# Reading the interface of a minibinder for a G39P-domain protein

The target is a *Cupriavidus* protein annotated as containing a replicative helicase inhibitor G39P N-terminal domain. The sequence used here may be just one domain of it.

Target sequence: MKAEDRTEFTQVIRATFDNYGRQSPLPETLRVWWASLEIYGIQQFRMACLAHIRREPKFPPTLAQLLDLLGHRDPERVGVEEAWSRAVLACNEAETVVMNDEIAEAWGVARPIFDLGDEIGARMAFKEAYQRITSRAAGPVKWWPSIGSDPHKRDAALAEARRVGLLPASQVQGLLPMAMEKGEKPDPEGLKRLREEVAKLEPASVKLQRAREERSAAERAQVAARKRELAASVTAYAKERA

The binder is a helical minibinder of 66 residues.

Starting design: SAEREELIAALRDLVARRPGLAESLRLMGLDVAAAGEAPIEELRRHLRRYAPFAPPSPIVARALAR

Predicted starting complex, target first:
Amino acid sequence: MKAEDRTEFTQVIRATFDNYGRQSPLPETLRVWWASLEIYGIQQFRMACLAHIRREPKFPPTLAQLLDLLGHRDPERVGVEEAWSRAVLACNEAETVVMNDEIAEAWGVARPIFDLGDEIGARMAFKEAYQRITSRAAGPVKWWPSIGSDPHKRDAALAEARRVGLLPASQVQGLLPMAMEKGEKPDPEGLKRLREEVAKLEPASVKLQRAREERSAAERAQVAARKRELAASVTAYAKERA
Amino acid sequence: SAEREELIAALRDLVARRPGLAESLRLMGLDVAAAGEAPIEELRRHLRRYAPFAPPSPIVARALAR
């Protein structure tokens, strides 16, 4: 996390603790948490908090529980549980999944076991292989897309990968010309998609409240107009290529 | 050479079974339709990346066994 993420970090913690009816940690405690968590991205941190909320009905997270959810891993690498989920999803022809060579290598070890129907054995083999591969890894990982057949899942997965910095904006723009032309920091659309995921766990009344909040945002209308202009230029470009 | 032709055939078989991989490969700098001059090591690297996520294929398995 960067210094500019400190406000969001505090807001995420506050929202997480509010879900349990508890006060957030004192400022001195948050400084200790920041020191331990700043090596991770703000998106990884948010997802760890959300994962805790989904699994634990009674108690807000401790620092140790958040570190465990983050997998005690290199900040540039995903934990073994996320790596497993990405590998399994990538086998579905409809799914678009952004992966790296370490995940693919570990899956190559596990896949024969998985194909026999032994998912437990396949997961254990994947974990062992992924831990071995990542523990001896040198240098940064390169992320690459496995493009699926569903265009909506493709667009969503590539937009998320660009937003969190896994893929270069130029590569993603080539695959999502309308949605990705700006290459900017997380925008109202990224926040809207996160809110939609949370809304799947919440009543429709919360969704209506969010829609009312969004309606008051004059900036979203301006962004939509810009997107229509860029869509027209992309259409003109596509005609020249035909 | 025979190895190059085998790798290209395996990549084409992979794309035929999972068409979305053509876009994946193009994004990574490989156009399978024009792969005749690509380095053998590059062809092998791309095949290793994607083969684990596609249905099994004898053509792909043979190409990777070398």
């Amino acid at each position: 996390m960067k210094a500019e993420d400190r406000t969001e970090f505090t807001q995420v913690i506050r929202a997480t603790f509010d879900n349990y009816g508890r006060q957030s940690p004192l400022p001195e405690t948050l400084r200790v948490w920041w020191a331990s968590l700043e090596i991770y991205g703000i998106q990884q941190f948010r997802m760890a908090c959300l994962a805790h909320i989904r699994r634990e009905p009674k108690f807000p997270p401790t620092l140790a529980q958040l570190l465990d959810l983050l997998g005690h891993r290199d900040p540039e690498r995903v934990g073994v549980e996320e790596a497993w989920s990405r590998a399994v999803l990538a086998c579905n022809e409809a799914e678009t999944v952004v992966m790296n060579d370490e995940i693919a290598e570990a899956w190559g070890v596990a896949r024969p076991i998985f194909d026999l129907g032994d998912e437990i054995g396949a997961r254990m083999a994947f974990k062992e292989a992924y831990q071995r591969i990542t523990s001896r890894a040198a240098g940064p990982v390169k992320w690459w897309p496995s493009i699926g057949s569903d265009p909506h899942k493709r667009d969503a997965a590539l937009a998320e990968a660009r937003r969190v910095g896994l893929l270069p904006a130029s590569q993603v723009q080539g695959l999502l010309p309308m949605a990705m032309e700006k290459g900017e920091k997380p925008d109202p659309e990224g926040l809207k998609r996160l809110r939609e995921e949370v809304a799947k766990l919440e009543p429709a009344s919360v969704k209506l409240q969010r829609a009312r909040e969004e309606r008051s945002a004059a900036e979203r209308a301006q962004v939509a107009a810009r997107k229509r202009e860029l869509a027209a230029s992309v259409t003109a470009y596509a005609k020249e290529r035909a | 050479s025979a190895e190059r032709e085998e790798l290209i055939a395996a990549l084409r078989d992979l794309v035929a079974r999972r068409p979305g991989l053509a876009e994946s490969l193009r994004l990574m700098g490989l156009d399978v339709a024009a792969a005749g001059e690509a380095p053998i090591e590059e062809l092998r690297r791309h095949l290793r990346r994607y083969a684990p996520f596609a249905p099994p294929s004898p053509i792909v398995a043979r190409a990777l066994a070398r």

The site on the target has a largely helical part, including A87, A90, A104, W107 and R111, and a strand part, W144, P145 and S146, which leads into a loop at I147. Helix 2 of the binder lies along the strand, while the end of helix 3 and the loop after it reach the target's helices.

All structures and outcomes here are computed, not measured, and real binding may differ. Each variant is made from the running best and compared with it.

## 1. A54→D

What A54→D does, basically, is leave predicted binding as it was. Binder residue 54 sits in the loop after helix 3 and hydrogen-bonds to target R111 through its backbone. Aspartate keeps that bond, as we might expect of a contact that needs no side chain. An acid near an arginine could form a salt bridge, but none appears. The starting design remains the running best.

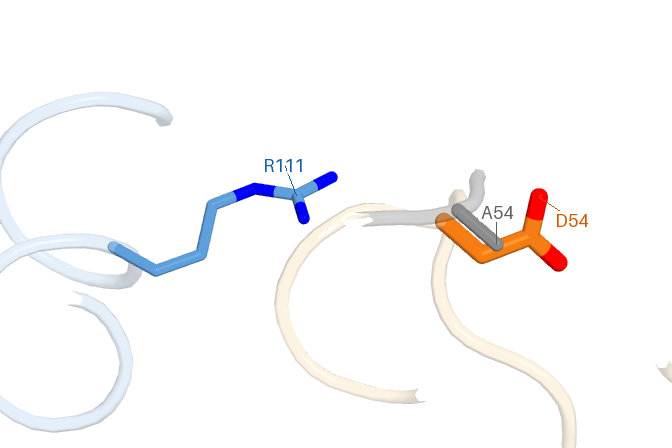
A54→D beside target R111, with the old side chain in gray, the new one in orange and the target's residues in blue. Throughout, dashed lines are the polar contacts of just the one model drawn; a bond that most other predictions lack is treated as absent in the text.

## 2. R49→Y

Predicted affinity following R49→Y, with the running best as reference, decreases sharply. On binder helix 3, R49 forms a salt bridge with target D101 and lies against target W144. With tyrosine, the binder cannot be placed reliably, so there are no new contacts to read. Tyrosine has neither the charge nor the shape of arginine, and probably cannot serve the acid and the ring together. The edit is dropped.

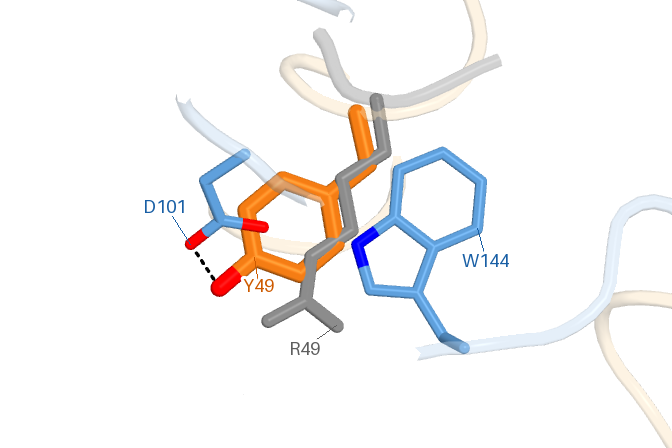
R49→Y with target D101 and W144.

## 3. S24→H

What happens to modelled binding with S24→H is that it goes down. S24, on binder helix 2, hydrogen-bonds to the target backbone at P145 and I147. The histidine variant has no dependable bound position. A serine hydroxyl can approach a backbone very closely, and an imidazole ring is plausibly too large for the same space. We keep serine.

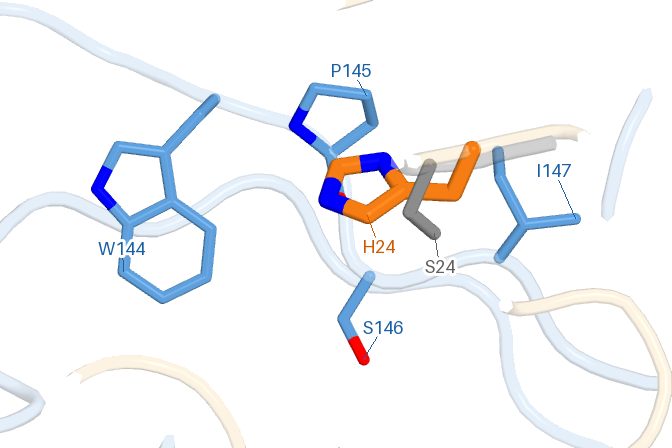
S24→H, with the variant laid onto the earlier design's pose, beside target W144, P145, S146 and I147.

## 4. E23→Q

Incorporating E23→Q is not expected to alter affinity appreciably. E23, on binder helix 2, rests against target I147. Glutamine keeps this contact and also reaches target L175. The two side chains have nearly the same shape, which suggests that their carbon atoms matter more here than the charge at the tip. The extra contact brings no clear benefit, and E23 stays.

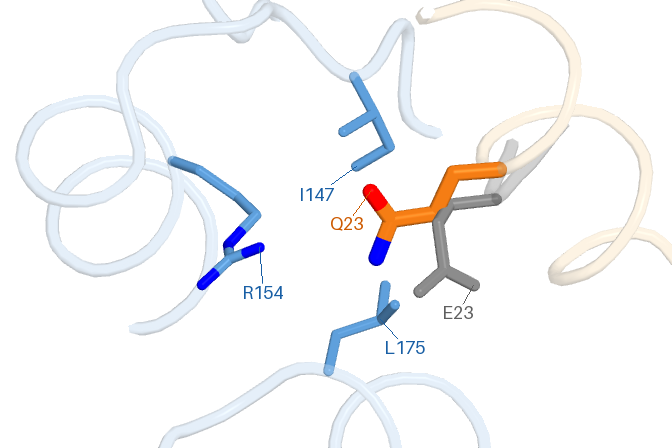
E23→Q with target I147, R154 and L175.

## 5. R49→K

What R49→K does is reduce predicted binding. Lysine keeps the positive charge that binder R49 offers to target D101, yet the placement of the binder becomes uncertain. Taken with the tyrosine result, this suggests that charge alone is not enough. Arginine's flat guanidinium group can share several hydrogen bonds with a carboxylate and also lie against a ring such as target W144, and lysine's small amino group does both less well. Arginine is retained.

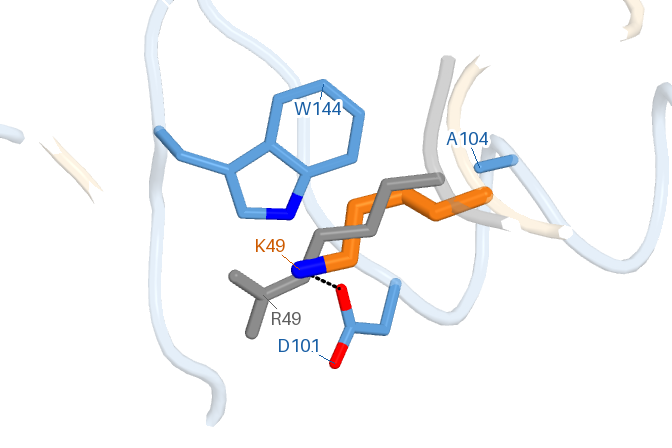
R49→K with target D101, A104 and W144.

## 6. R18→Y

Following R18→Y, computed affinity for the target decreases. R18 lies in the binder loop between helices 1 and 2, where it hydrogen-bonds to the backbone of target A90 and leans on target E93. With tyrosine, the prediction does not settle on a binding mode. A long, flexible, positive side chain seems suited to reaching a backbone carbonyl beside an acid, and a stiff, neutral ring less so. The edit is not kept.

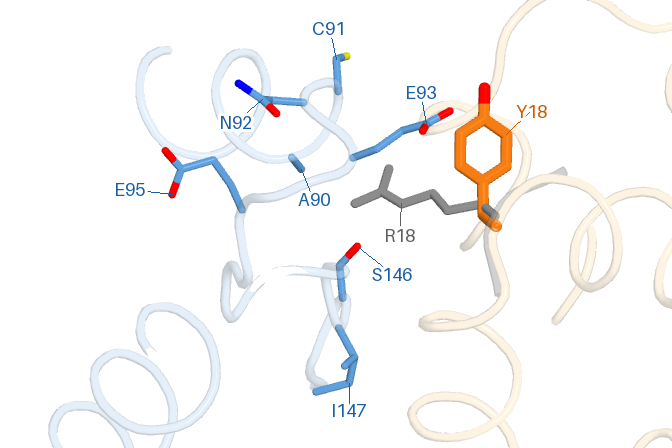
R18→Y, with the variant laid onto the earlier design's pose, near target A90, C91, N92 and E93.

## 7. R18→W

With R18→W, predicted binding goes down. Binder W18 only grazes target A90 and S146, and both the hydrogen bond to A90 and the contact with E93 are gone. Both aromatic replacements therefore fall short of arginine. The likely lesson is that this spot calls for polar reach, which extra bulk does not supply. The running best is still the starting design.

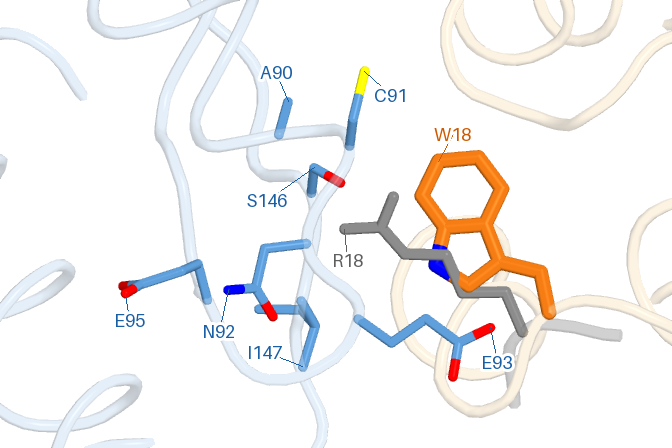
R18→W near target A90, E93, S146 and I147.

## 8. M28→R

Incorporating M28→R is predicted to reduce affinity. M28, on binder helix 2, lies against target W144, and the arginine variant cannot be positioned with confidence. Arginine often pairs well with tryptophan, but here its length or charge may be hard to accommodate, particularly with binder R49 already on the same residue. The edit is discarded.

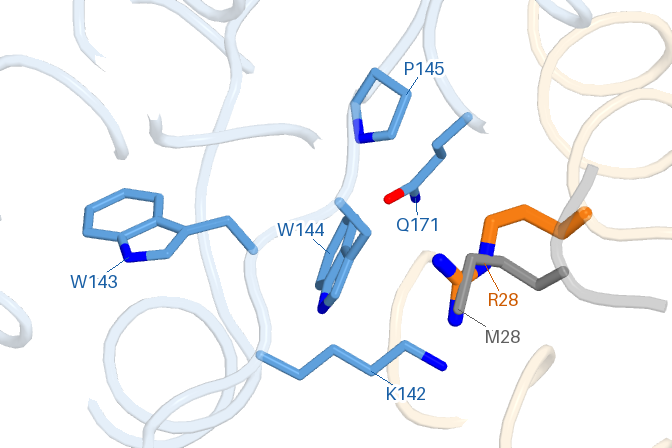
M28→R with target K142, W143, W144 and P145.

## 9. L27→R

What L27→R does, in the prediction, is reduce binding. L27, on binder helix 2, makes nonpolar contact with target P145 and L175. With arginine, the bound arrangement becomes doubtful. Neither proline nor leucine has a side chain that can compensate a charge, so the probable cost is a positive group placed on a greasy patch. Leucine stays.

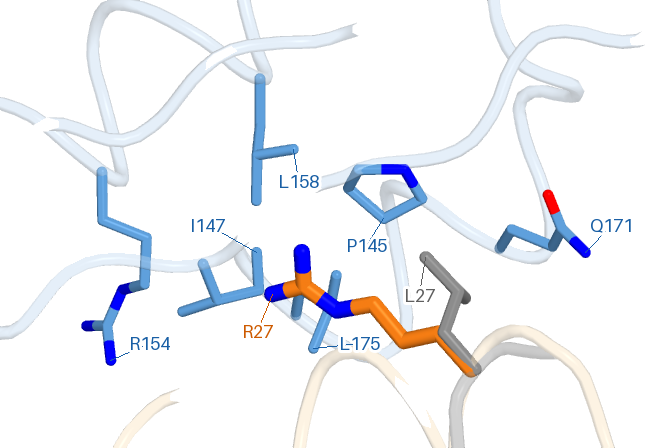
L27→R, with the variant laid onto the earlier design's pose, near target P145, I147, R154 and L175.

## 10. P55→R

Predicted affinity following P55→R, against the running best, increases. P55, in the binder loop after helix 3, only brushes target R111. Arginine in its place reaches target E93 and forms a salt bridge. A position that contributed little now complements an acid at the edge of the site, which is a reasonable explanation for the gain, although removing proline may also let the loop adjust. This variant becomes the running best.

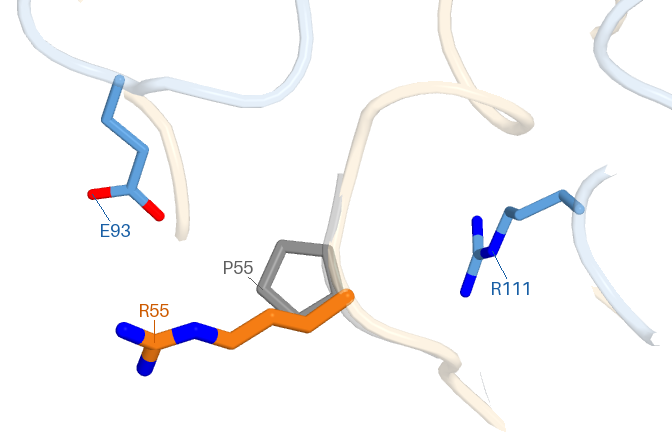
P55→R, with the old binder laid onto the new pose, beside target E93 and R111.

## 11. F53→Y

What happens to modelled binding with F53→Y is that it goes down steeply. F53, at the end of binder helix 3, sits in a hydrophobic pocket formed by target A87, A90, M99, A104 and W107. Tyrosine adds only a hydroxyl, yet no trustworthy pose emerges. That group needs both room and a hydrogen-bonding partner, and this pocket probably offers little of either. The running best keeps F53 and R55.

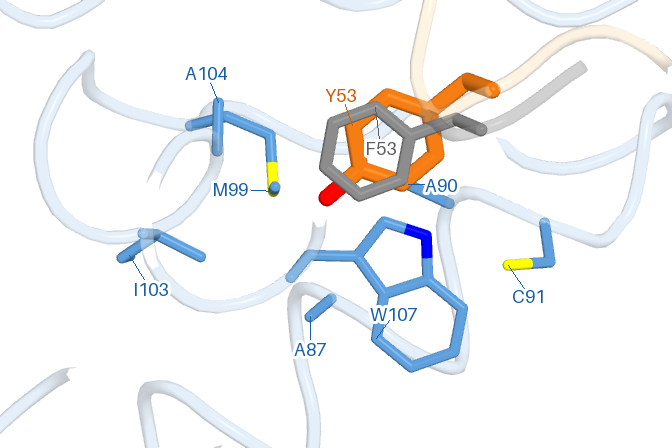
F53→Y among target A87, A90, C91, M99, A104 and W107.

## 12. M28→Q

Incorporating M28→Q is expected to boost affinity. In the running best, binder M28 touches target W144 and P145. Glutamine keeps only the W144 contact, and binder L27 also loses touch with P145, so the contacts do not explain the improvement. Set beside the arginine result, it suggests that position 28 accepts polarity in a neutral side chain of roughly methionine's size. Q28 joins R55 in the new running best.

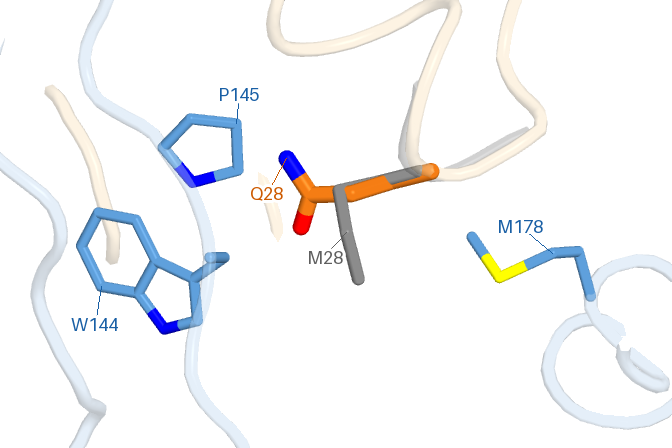
M28→Q, with the old binder laid onto the new pose, beside target W144, P145 and M178.

## 13. G20→N

What G20→N does, basically, is leave computed binding about where it was. G20, at the start of binder helix 2, is only just in contact with target I147, whereas asparagine lies against target G148 and S149. Elsewhere, binder L27 gains a contact with I147, but binder S24 loses its hydrogen bond to the P145 backbone. These gains and losses may simply cancel. The edit is not carried forward.

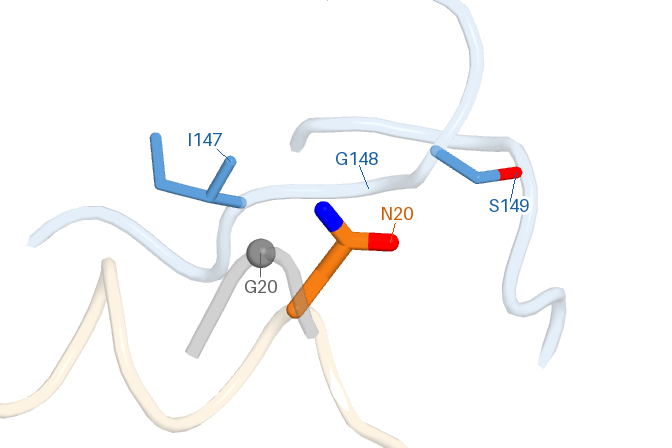
G20→N with target I147, G148 and S149.

## 14. F53→Y

Following F53→Y, now made on the design carrying Q28 and R55, predicted affinity decreases sharply. This time the contacts can be read. Binder Y53 still touches target A90, M99 and W107 and gains C91, but it loses A87 and A104, while binder P52 picks up target G108. The ring appears to shift in the pocket, perhaps to make room for its hydroxyl. A large loss on two backgrounds argues strongly for phenylalanine, which stays.

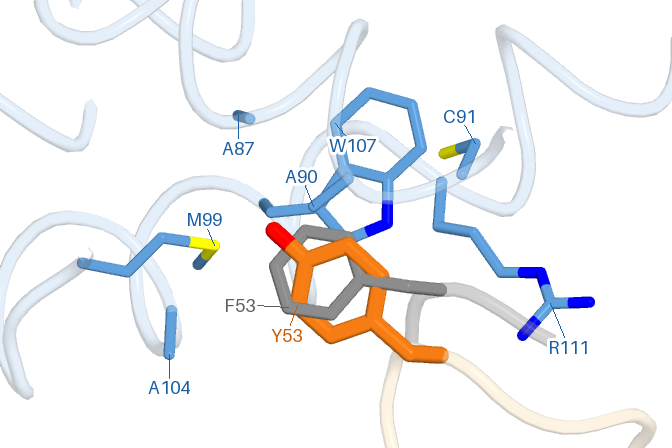
F53→Y among target A87, A90, C91, M99, A104, W107 and R111.

## 15. R17→G

With R17→G, predicted binding stays put. R17, at the end of binder helix 1, makes only glancing contact with target E93, and so does glycine. Binder L27 gains contacts with target I147 and G174, while binder S24 loses its bond to the P145 backbone. Unlike its neighbor R18, this arginine seems to contribute little to the interface. Removing it brings no gain either, so the running best is unchanged.

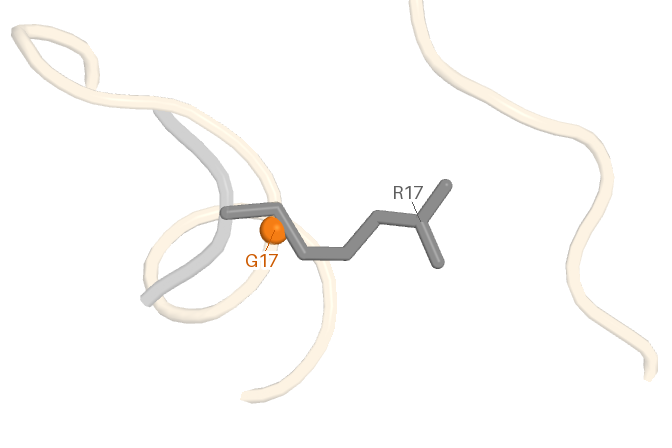
R17→G, with no target residue close enough to be drawn.

## 16. L21→Y

Incorporating L21→Y is predicted to boost affinity. L21, on binder helix 2, skims target S146 and I147. Tyrosine touches both just as lightly and extends to target A90, while binder L27 regains its contact with P145. The larger ring may help seat helix 2 between the strand and the helical part of the site, but such faint contacts explain the gain only in part. The edit is carried forward.

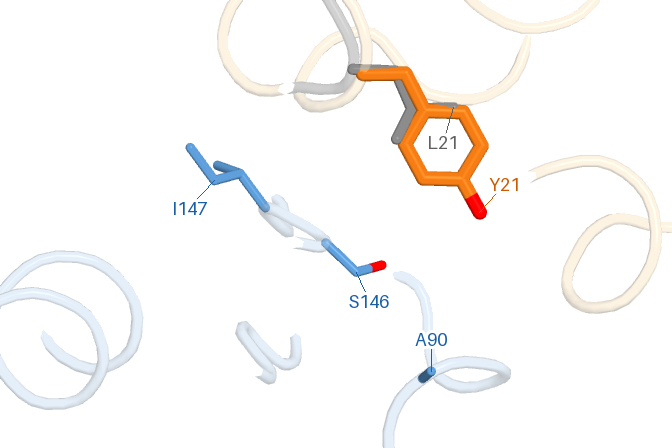
L21→Y with target A90, S146 and I147.

## The final design

The best design overall combines L21→Y, M28→Q and P55→R. It is predicted to bind far better than the start, and its interface is modelled with confidence.

Final design: SAEREELIAALRDLVARRPGYAESLRLQGLDVAAAGEAPIEELRRHLRRYAPFARPSPIVARALAR

The original core of the interface persists. In addition, binder E23 forms a salt bridge with target R154, Q28 touches both target W144 and P145, and F53 also reaches target C91. The salt bridge from R55 to target E93 is not among the final contacts, so that explanation for its benefit remains tentative.

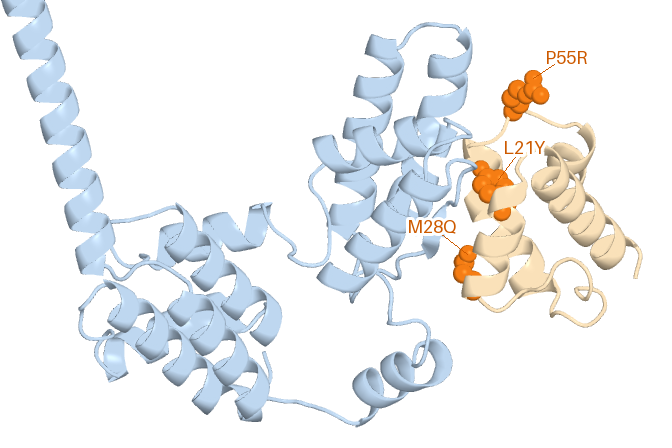
The whole final complex, with the target in pale blue, the binder in pale orange and the side chains that differ from the start as orange spheres.

## What this target wants from a binder

The predictions favor phenylalanine at binder position 53, in the hydrophobic pocket lined by target A87, A90, M99, A104 and W107. They favor arginine at 49, serving target D101 and W144, and arginine at 18, reaching the backbone of target A90 beside E93. Along the target's strand, they favor a small hydrogen-bonding serine at 24, a nonpolar leucine at 27 and a neutral glutamine at 28. Tyrosine at 21 and arginine at 55 each add predicted affinity.

Binder Y50 also holds the strand, the backbone of A51, P52 and A54 bonds to target W107 or R111, and P56 rests on R111. Of these, only position 54 is varied here. Like positions 17, 20 and 23, it tolerates the one replacement tried.

The predictions weigh most heavily against tyrosine at 53 or 49. They also disfavor lysine at 49, aromatic rings at 18, the bulkier histidine at 24, and arginine at 27 or 28.